Side-chain replacements in a nanobody designed against CesT

The target is the Tir chaperone family protein CesT from Pseudomonas, possibly a single domain of it.

Target sequence: MMDSQAVDTQAFLDAFMTLMQECAMPLFEEARTYAQGAGLEVRLELHGAEKASPGLCLLVNYPDGQLEHGFNSCCITAEPSLQKVLHEDFYSDSNQRRVQRGKLASINQMVLHTRLATFFQTAFGLQPDYIAKQHPTGFW

Starting nanobody, numbered sequentially along the chain: QVQLVESGGGLVQAEGSLRLSCLVSGDISNFVDIGWYRQAPGKQREFVARINVGGSIYYADSVRGRFTISKDNSKKTLYLQMGSLQPEDTAVYYCRLLAGKTYWGQGTQVTVSS

Co-folded model of the target and the binder:
Amino acid sequence: MMDSQAVDTQAFLDAFMTLMQECAMPLFEEARTYAQGAGLEVRLELHGAEKASPGLCLLVNYPDGQLEHGFNSCCITAEPSLQKVLHEDFYSDSNQRRVQRGKLASINQMVLHTRLATFFQTAFGLQPDYIAKQHPTGFW
Amino acid sequence: QVQLVESGGGLVQAEGSLRLSCLVSGDISNFVDIGWYRQAPGKQREFVARINVGGSIYYADSVRGRFTISKDNSKKTLYLQMGSLQPEDTAVYYCRLLAGKTYWGQGTQVTVSS
């Protein structure tokens, strides 16, 4: 029989993975489609509960594998021993990392759409119209 | 149909200056960024400078402080002001637009003599 600490950790991971599959994955797939339509290189990585850091990452880079730009990432991972969710964004051009811990409840549509909108604006100056409609002015 | 046409290249002495232009024609949707790349003989094409849709500007380390990228929206023209030119800057310079897909110009030759 698992002790009470092990049961609590497993219950956390089960709930986390459910939120990844039912809430986060659909939102991150929307973001992948958006970025691909803009012509960016995009990867979506899901790491299962058996991994040391279970979670979901969206990786977005300029096309043609231009390493000088590097990749940018928007990730959600579990910290099972702390029963916390880690929200982490990385921006390669500025070498900045933004980290915020939350409870499972921090995995919801409003929070994740806000994170994704901020991510695209910070990394590329983009504002996804499926989250908030915007027409860049600039060249045209 | 989107087209990019570079101009302003030529032969210049070391420490000299040149201004490159890239005229953009056609309808642009899903604009992400526009910039300059260059390719020296026998080398791979490399990033020089770009402006993204939010107006942020980025330079390669090898040109920072010597080159200035800018654009004129009314003329649909991207510029690269190149100063303190060195023989190592000798290359074909390409305009690149990322807008749903990647568009390249034909390039303009810049030759810096010692």

All structures and effects on binding described here are a model's predictions, plausible but unmeasured.

The first variant, F31M in the binder's CDR1, is predicted to be harmless. The phenylalanine only grazes target L126, whereas the flexible methionine packs against target F139. Meanwhile, framework N73 loses its hydrogen bond to the F139 backbone, which may offset the gain. The starting design is retained.

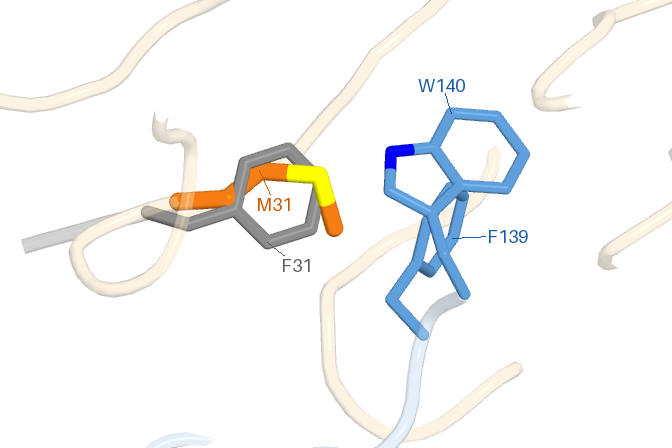
F31M beside target F139 and W140, with the old side chain gray, the new one orange and target residues blue. These views use one predicted model apiece and draw its polar contacts as dashes; the text counts only contacts that most of the models share.

R50V/N52V, in CDR2, ranks far worse. Binder R50 normally forms a salt bridge with target D93 and both packs against and hydrogen-bonds to Y62, while binder N52 rests on F124 and bonds to its backbone. Valine side chains cannot supply these polar interactions, a likely reason why the variant has no reliable pose, although the blame cannot be apportioned.

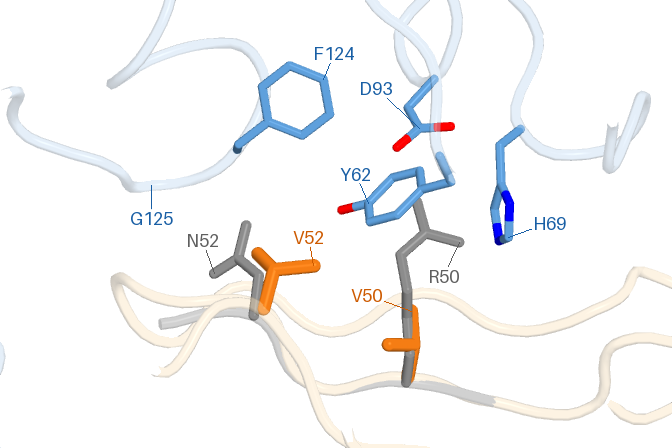
R50V/N52V superimposed on the earlier pose, with target Y62, H69, D93, F124 and G125.

G100L, in CDR3, is predicted to be very harmful. The glycine makes a backbone-to-backbone hydrogen bond with A38 in a target helix, and with leucine no dependable complex emerges. A branched, hydrophobic side chain may fit poorly against this helix.

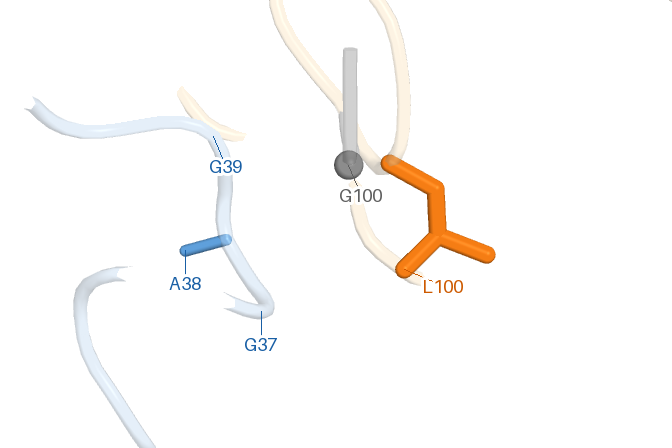
G100L overlaid on the earlier pose, near target G37, A38 and G39.

The CDR2 pair S56Q/Y58K ranks far better. The serine has no consistent contact, but the longer glutamine reaches the backbone of target T122 and hydrogen-bonds to it. Lysine keeps the tyrosine's packing against target D93 and brings a positive charge near that acid. Elsewhere, binder N73 gains packing with W140 and binder L98 loses it with Y62. Either replacement could account for the improvement, and both are carried forward in the best design so far.

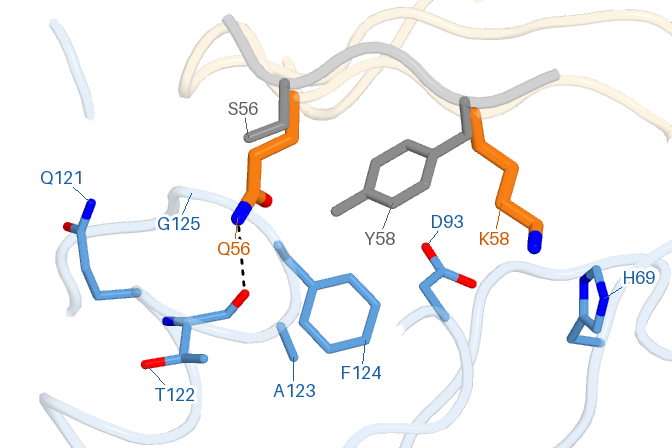
S56Q/Y58K with target H69, D93 and Q121 through G125.

V32W, in CDR1, is predicted to be strongly harmful. The valine packs against target A38, whereas the tryptophan variant cannot be placed with confidence. The indole ring is probably too large for the space beside the helix.

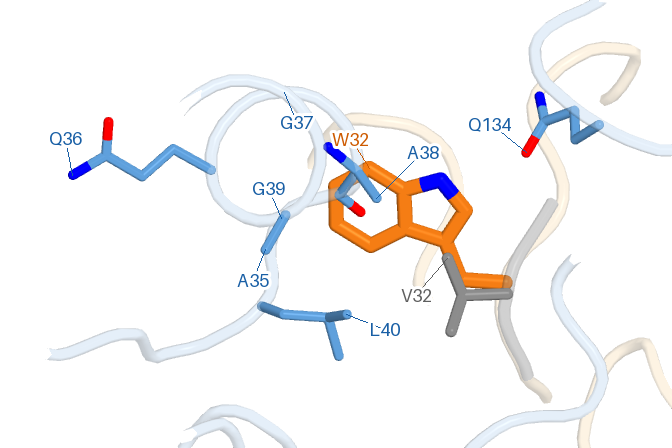
V32W laid onto the earlier pose, with target A35 through L40 and Q134.

G54H/R96Y, spanning CDR2 and CDR3, ranks far worse. Binder G54 lies lightly against target F124 and G125, and binder R96 forms a salt bridge with D64. No credible pose remains to inspect, but crowding by the histidine, loss of the charge pair, or both could be responsible.

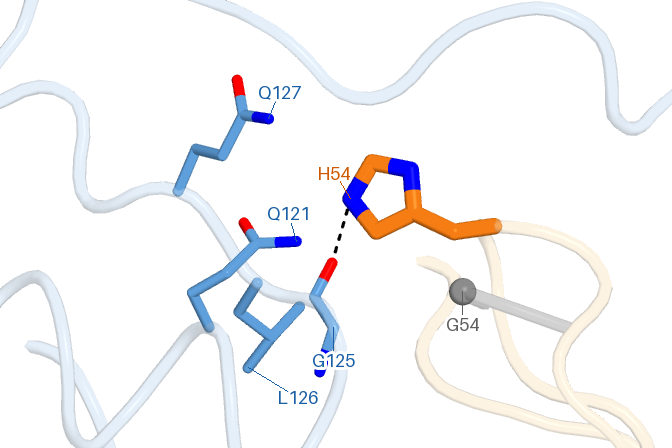
The G54H replacement with target Q121, G125, L126 and Q127.

G54L alone also ranks far below the best design so far. Leucine packs against target G125, which glycine only skims, and new contacts appear with target L126, Y62 and L67. However, binder Q56 loses its hydrogen bond to T122. Bulk at position 54 may push CDR2 out of place, at a cost the added contacts do not repay.

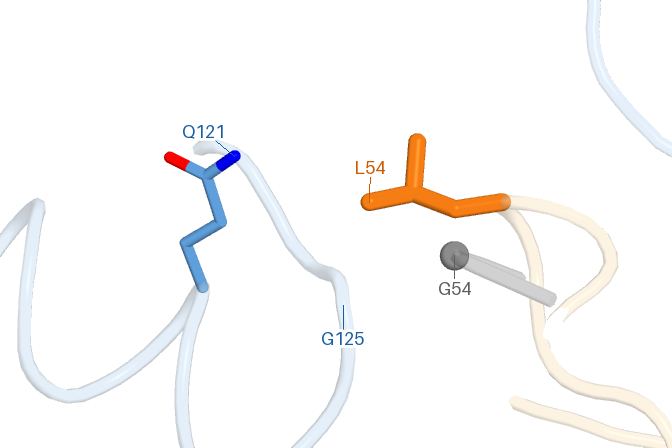
G54L beside target Q121 and G125.

F31E/R50K, in CDR1 and CDR2, is predicted to be harmful. In the best design so far, binder F31 packs against target F139; the charged glutamate gives this up and merely brushes L126. Lysine hydrogen-bonds to target Y62 and pairs with E68, in place of the arginine's packing on Y62 and salt bridge with D93. Other contacts rearrange, and the bond from binder Q56 to T122 disappears. Keeping a positive charge at position 50 is thus not enough to preserve the ranking in this combination.

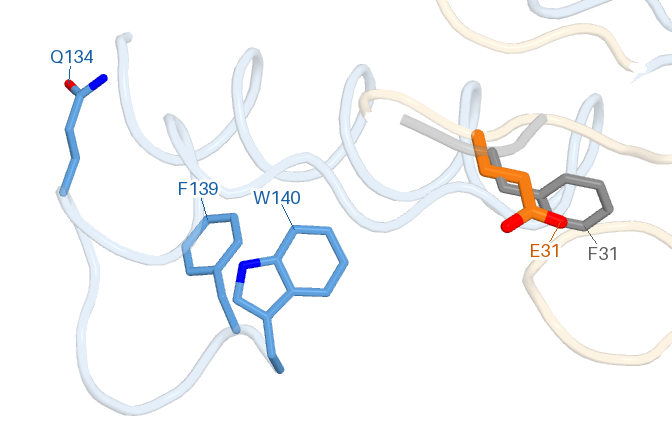
The F31E replacement with target Q134, F139 and W140.

K58R/G100V, in CDR2 and CDR3, ranks worse. Arginine keeps the packing against target D93 and adds a salt bridge to it. Valine, however, loses the glycine's backbone bond to A38 and sits only loosely by G37 to G39, while binder N73 slips off W140. Given the result with leucine, the branched residue at position 100 is the likelier cause, though it is not tested alone.

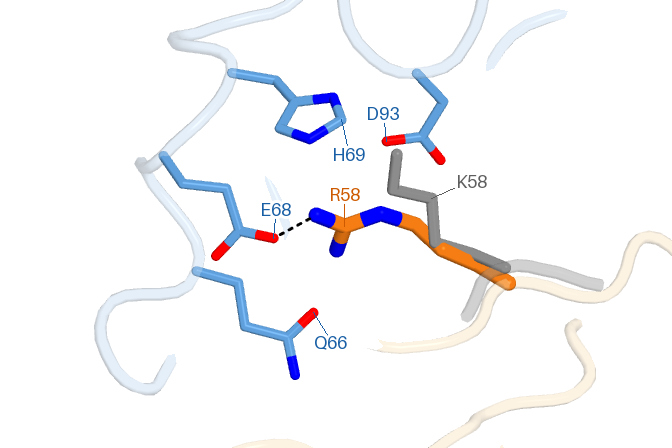
The K58R replacement with target Q66, E68, H69 and D93.

The prediction for N30T/V32Y, both in CDR1, is that it is very harmful. Binder N30 has only marginal contact with target G37 and A38, while V32 packs against A38. The variant finds no convincing pose, which echoes V32W and again suggests that an aromatic ring crowds this spot. A contribution from the threonine cannot be excluded.

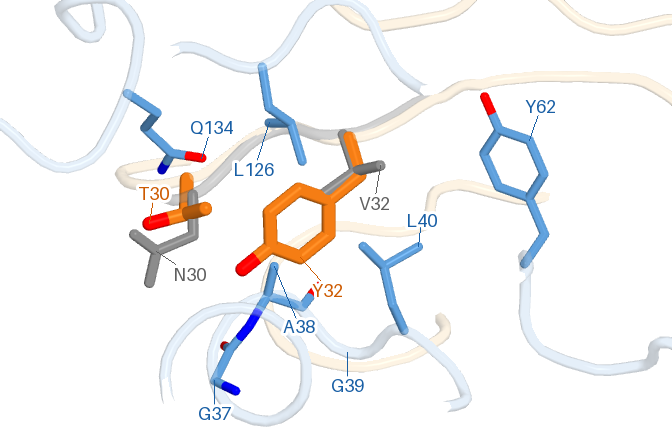
N30T/V32Y superimposed on the earlier pose, with target G37 through L40, Y62, L126 and Q134.

A99Y, in CDR3, ranks about level with the best design so far and is not adopted. Like the alanine, the tyrosine scarcely meets target A38, so the ring appears to be tolerated without finding a partner. Binder N73 loses its packing with W140 at little apparent cost.

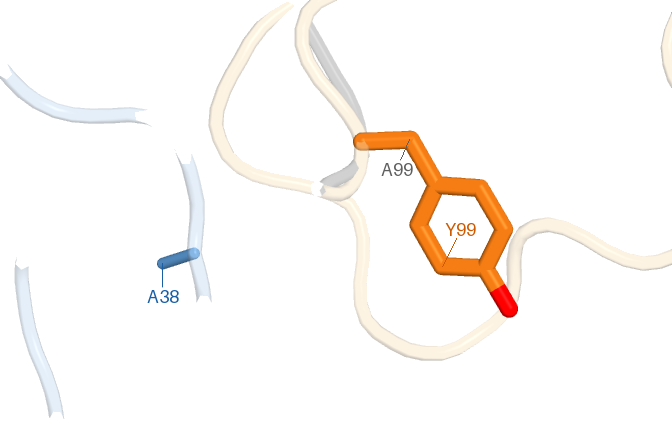
A99Y near target A38.

D33S/N52A, in CDR1 and CDR2, is predicted to be harmful. Serine packs against target Y62 as the aspartate does. Alanine gives up the asparagine's packing and backbone hydrogen bond at F124, and nearby binder Q56 loses its bond to T122. This points to the missing amide at position 52, although the pair does not isolate it.

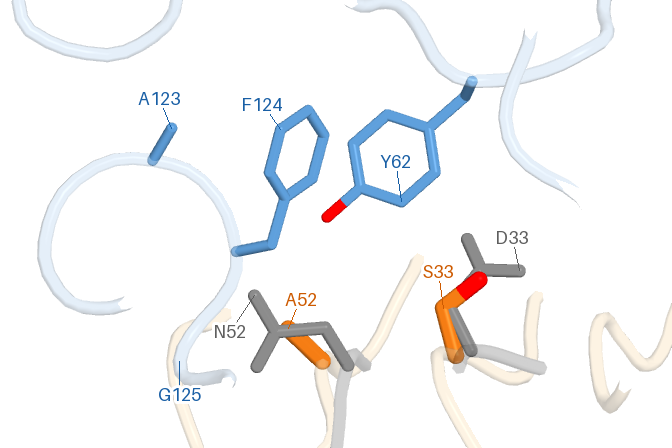
D33S/N52A with target Y62, A123, F124 and G125.

T102V, in CDR3, is predicted to be helpful. Threonine makes only glancing contact with target P63, whereas valine packs against it. Exchanging a hydroxyl for a methyl preserves the shape and presumably suits the nonpolar proline ring. Although binder N73 loses its packing with W140, this variant becomes the best design so far.

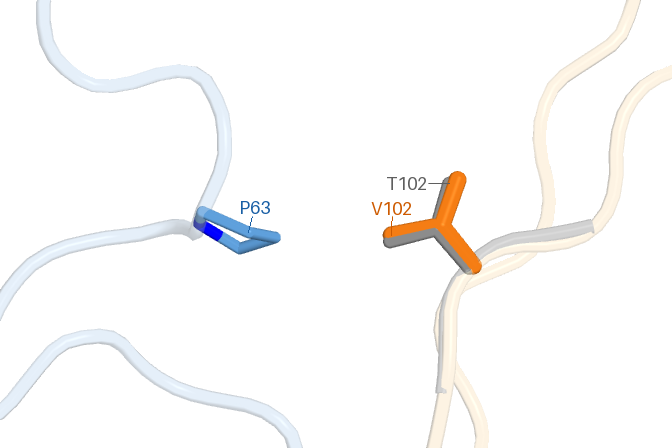
T102V beside target P63.

V32T, in CDR1, leaves the ranking essentially unchanged and is not kept. In place of the valine's packing on target A38, threonine hydrogen-bonds to the A38 backbone and packs against L126. Binder G100 loses its own bond to A38, and framework V24 loses contact with W140. Size seems to matter more than polarity at position 32.

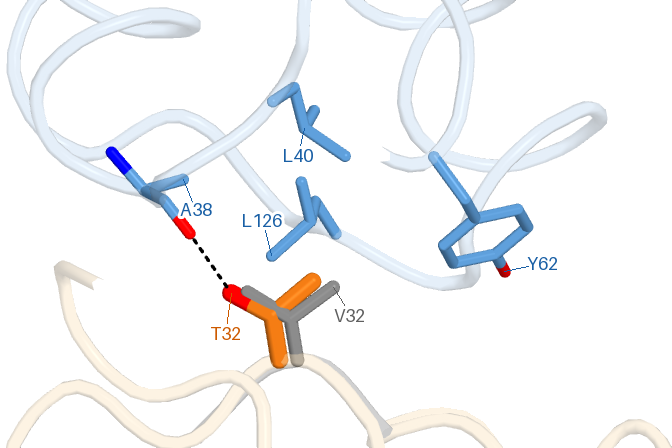
V32T with target A38, L40, Y62 and L126.

N52D/G100Q, in CDR2 and CDR3, ranks far worse. Binder N52 and G100 hydrogen-bond to the backbone of target F124 and A38, respectively, and replacing both leaves no trustworthy pose. Aspartate resembles asparagine in shape but is charged and cannot donate a side-chain hydrogen bond, so it may be a poor partner for a backbone carbonyl. This variant alone cannot separate that effect from the glutamine's.

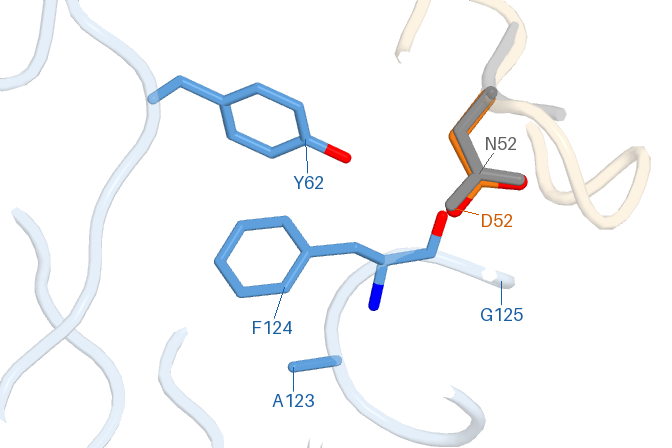
The N52D replacement laid onto the earlier pose, with target Y62, A123, F124 and G125.

I28F, in CDR1, is predicted to be harmless. Isoleucine and phenylalanine both pack against target W140, suggesting that either kind of hydrophobic side chain serves. With no clear advantage for the ring, the isoleucine stays.

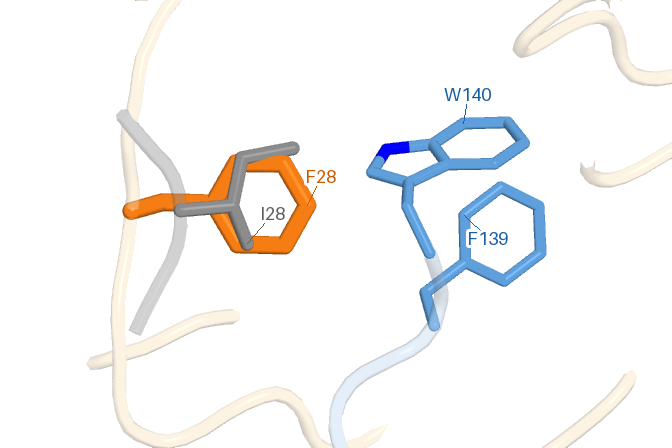
I28F beside target F139 and W140.

N30R/D33A, also in CDR1, ranks better. Position 30 goes from no stable contact to a light touch on target G37, and alanine maintains the aspartate's packing against Y62. The gains lie elsewhere in the binder: I28 packs against F139, N52 hydrogen-bonds to Y62, and K58 bonds to the D93 backbone. Removing the aspartate may free Y62 for N52, and the added net positive charge may suit this acidic target, but neither replacement can be credited alone. Both enter the best design so far.

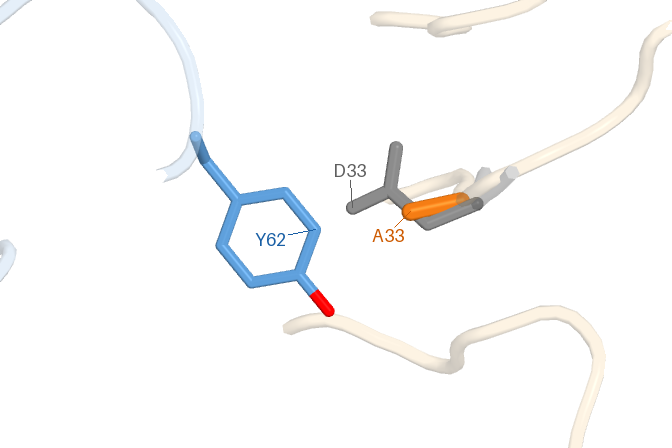
The D33A replacement beside target Y62.

F31L/G100Q, in CDR1 and CDR3, is predicted to be harmless and is not carried forward. Leucine preserves the phenylalanine's packing against target F139. The glycine by now only skims G37 to G39, and glutamine restores the backbone bond to A38. Framework K71 gains a bond to the F139 backbone, while binder V53 loses packing with G125. Position 100 can therefore accept an unbranched polar residue, at least in this setting, which makes N52D the stronger suspect in the earlier pair.

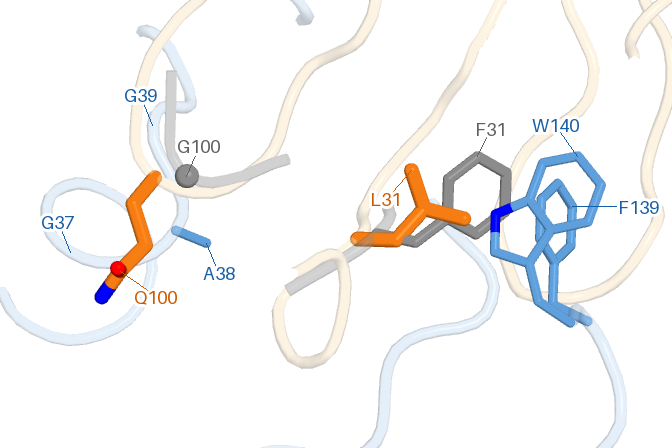
F31L/G100Q with target G37, A38, G39, F139 and W140.

The best design overall carries N30R/D33A/S56Q/Y58K/T102V. It ranks far better than the starting nanobody, and its interface is predicted with confidence.

Final sequence: QVQLVESGGGLVQAEGSLRLSCLVSGDISRFVAIGWYRQAPGKQREFVARINVGGQIKYADSVRGRFTISKDNSKKTLYLQMGSLQPEDTAVYYCRLLAGKVYWGQGTQVTVSS

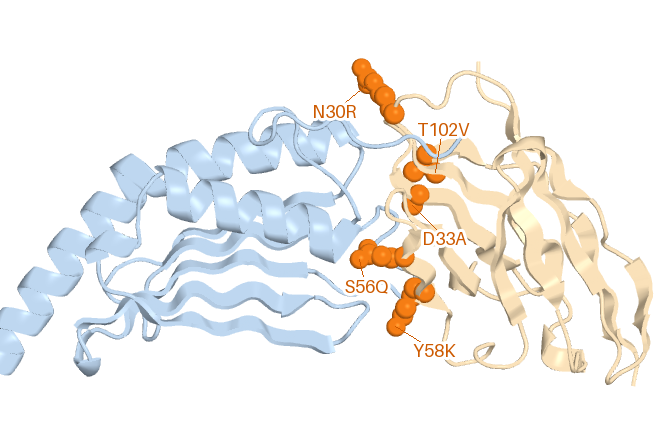
The final complex, with the target pale blue, the binder pale orange and side chains that differ from the start as orange spheres.

The predictions favor a binder that combines polar anchors with hydrophobic packing. In CDR2, they favor arginine at 50 for target Y62 and D93, asparagine at 52 for Y62 and the F124 backbone, and glutamine at 56 together with lysine at 58, reaching T122 and D93. In CDR3, R96 pairs with target D64, while L98 and a nonpolar valine at 102 cover P63. Target F139 and W140 take hydrophobic residues of varied shape at binder positions 28 and 31, supported by I34 and the framework. Alanine at 33, introduced with arginine at 30, suffices against Y62.

The predictions also favor keeping valine or threonine at 32 and glycine at 54. They argue against aromatic rings at 32, bulk at 54, and branched hydrophobic residues at 100, where glycine or glutamine can serve. Less certainly, since the evidence comes from paired replacements, they discourage an acid at 31 and giving up R50, N52 or R96.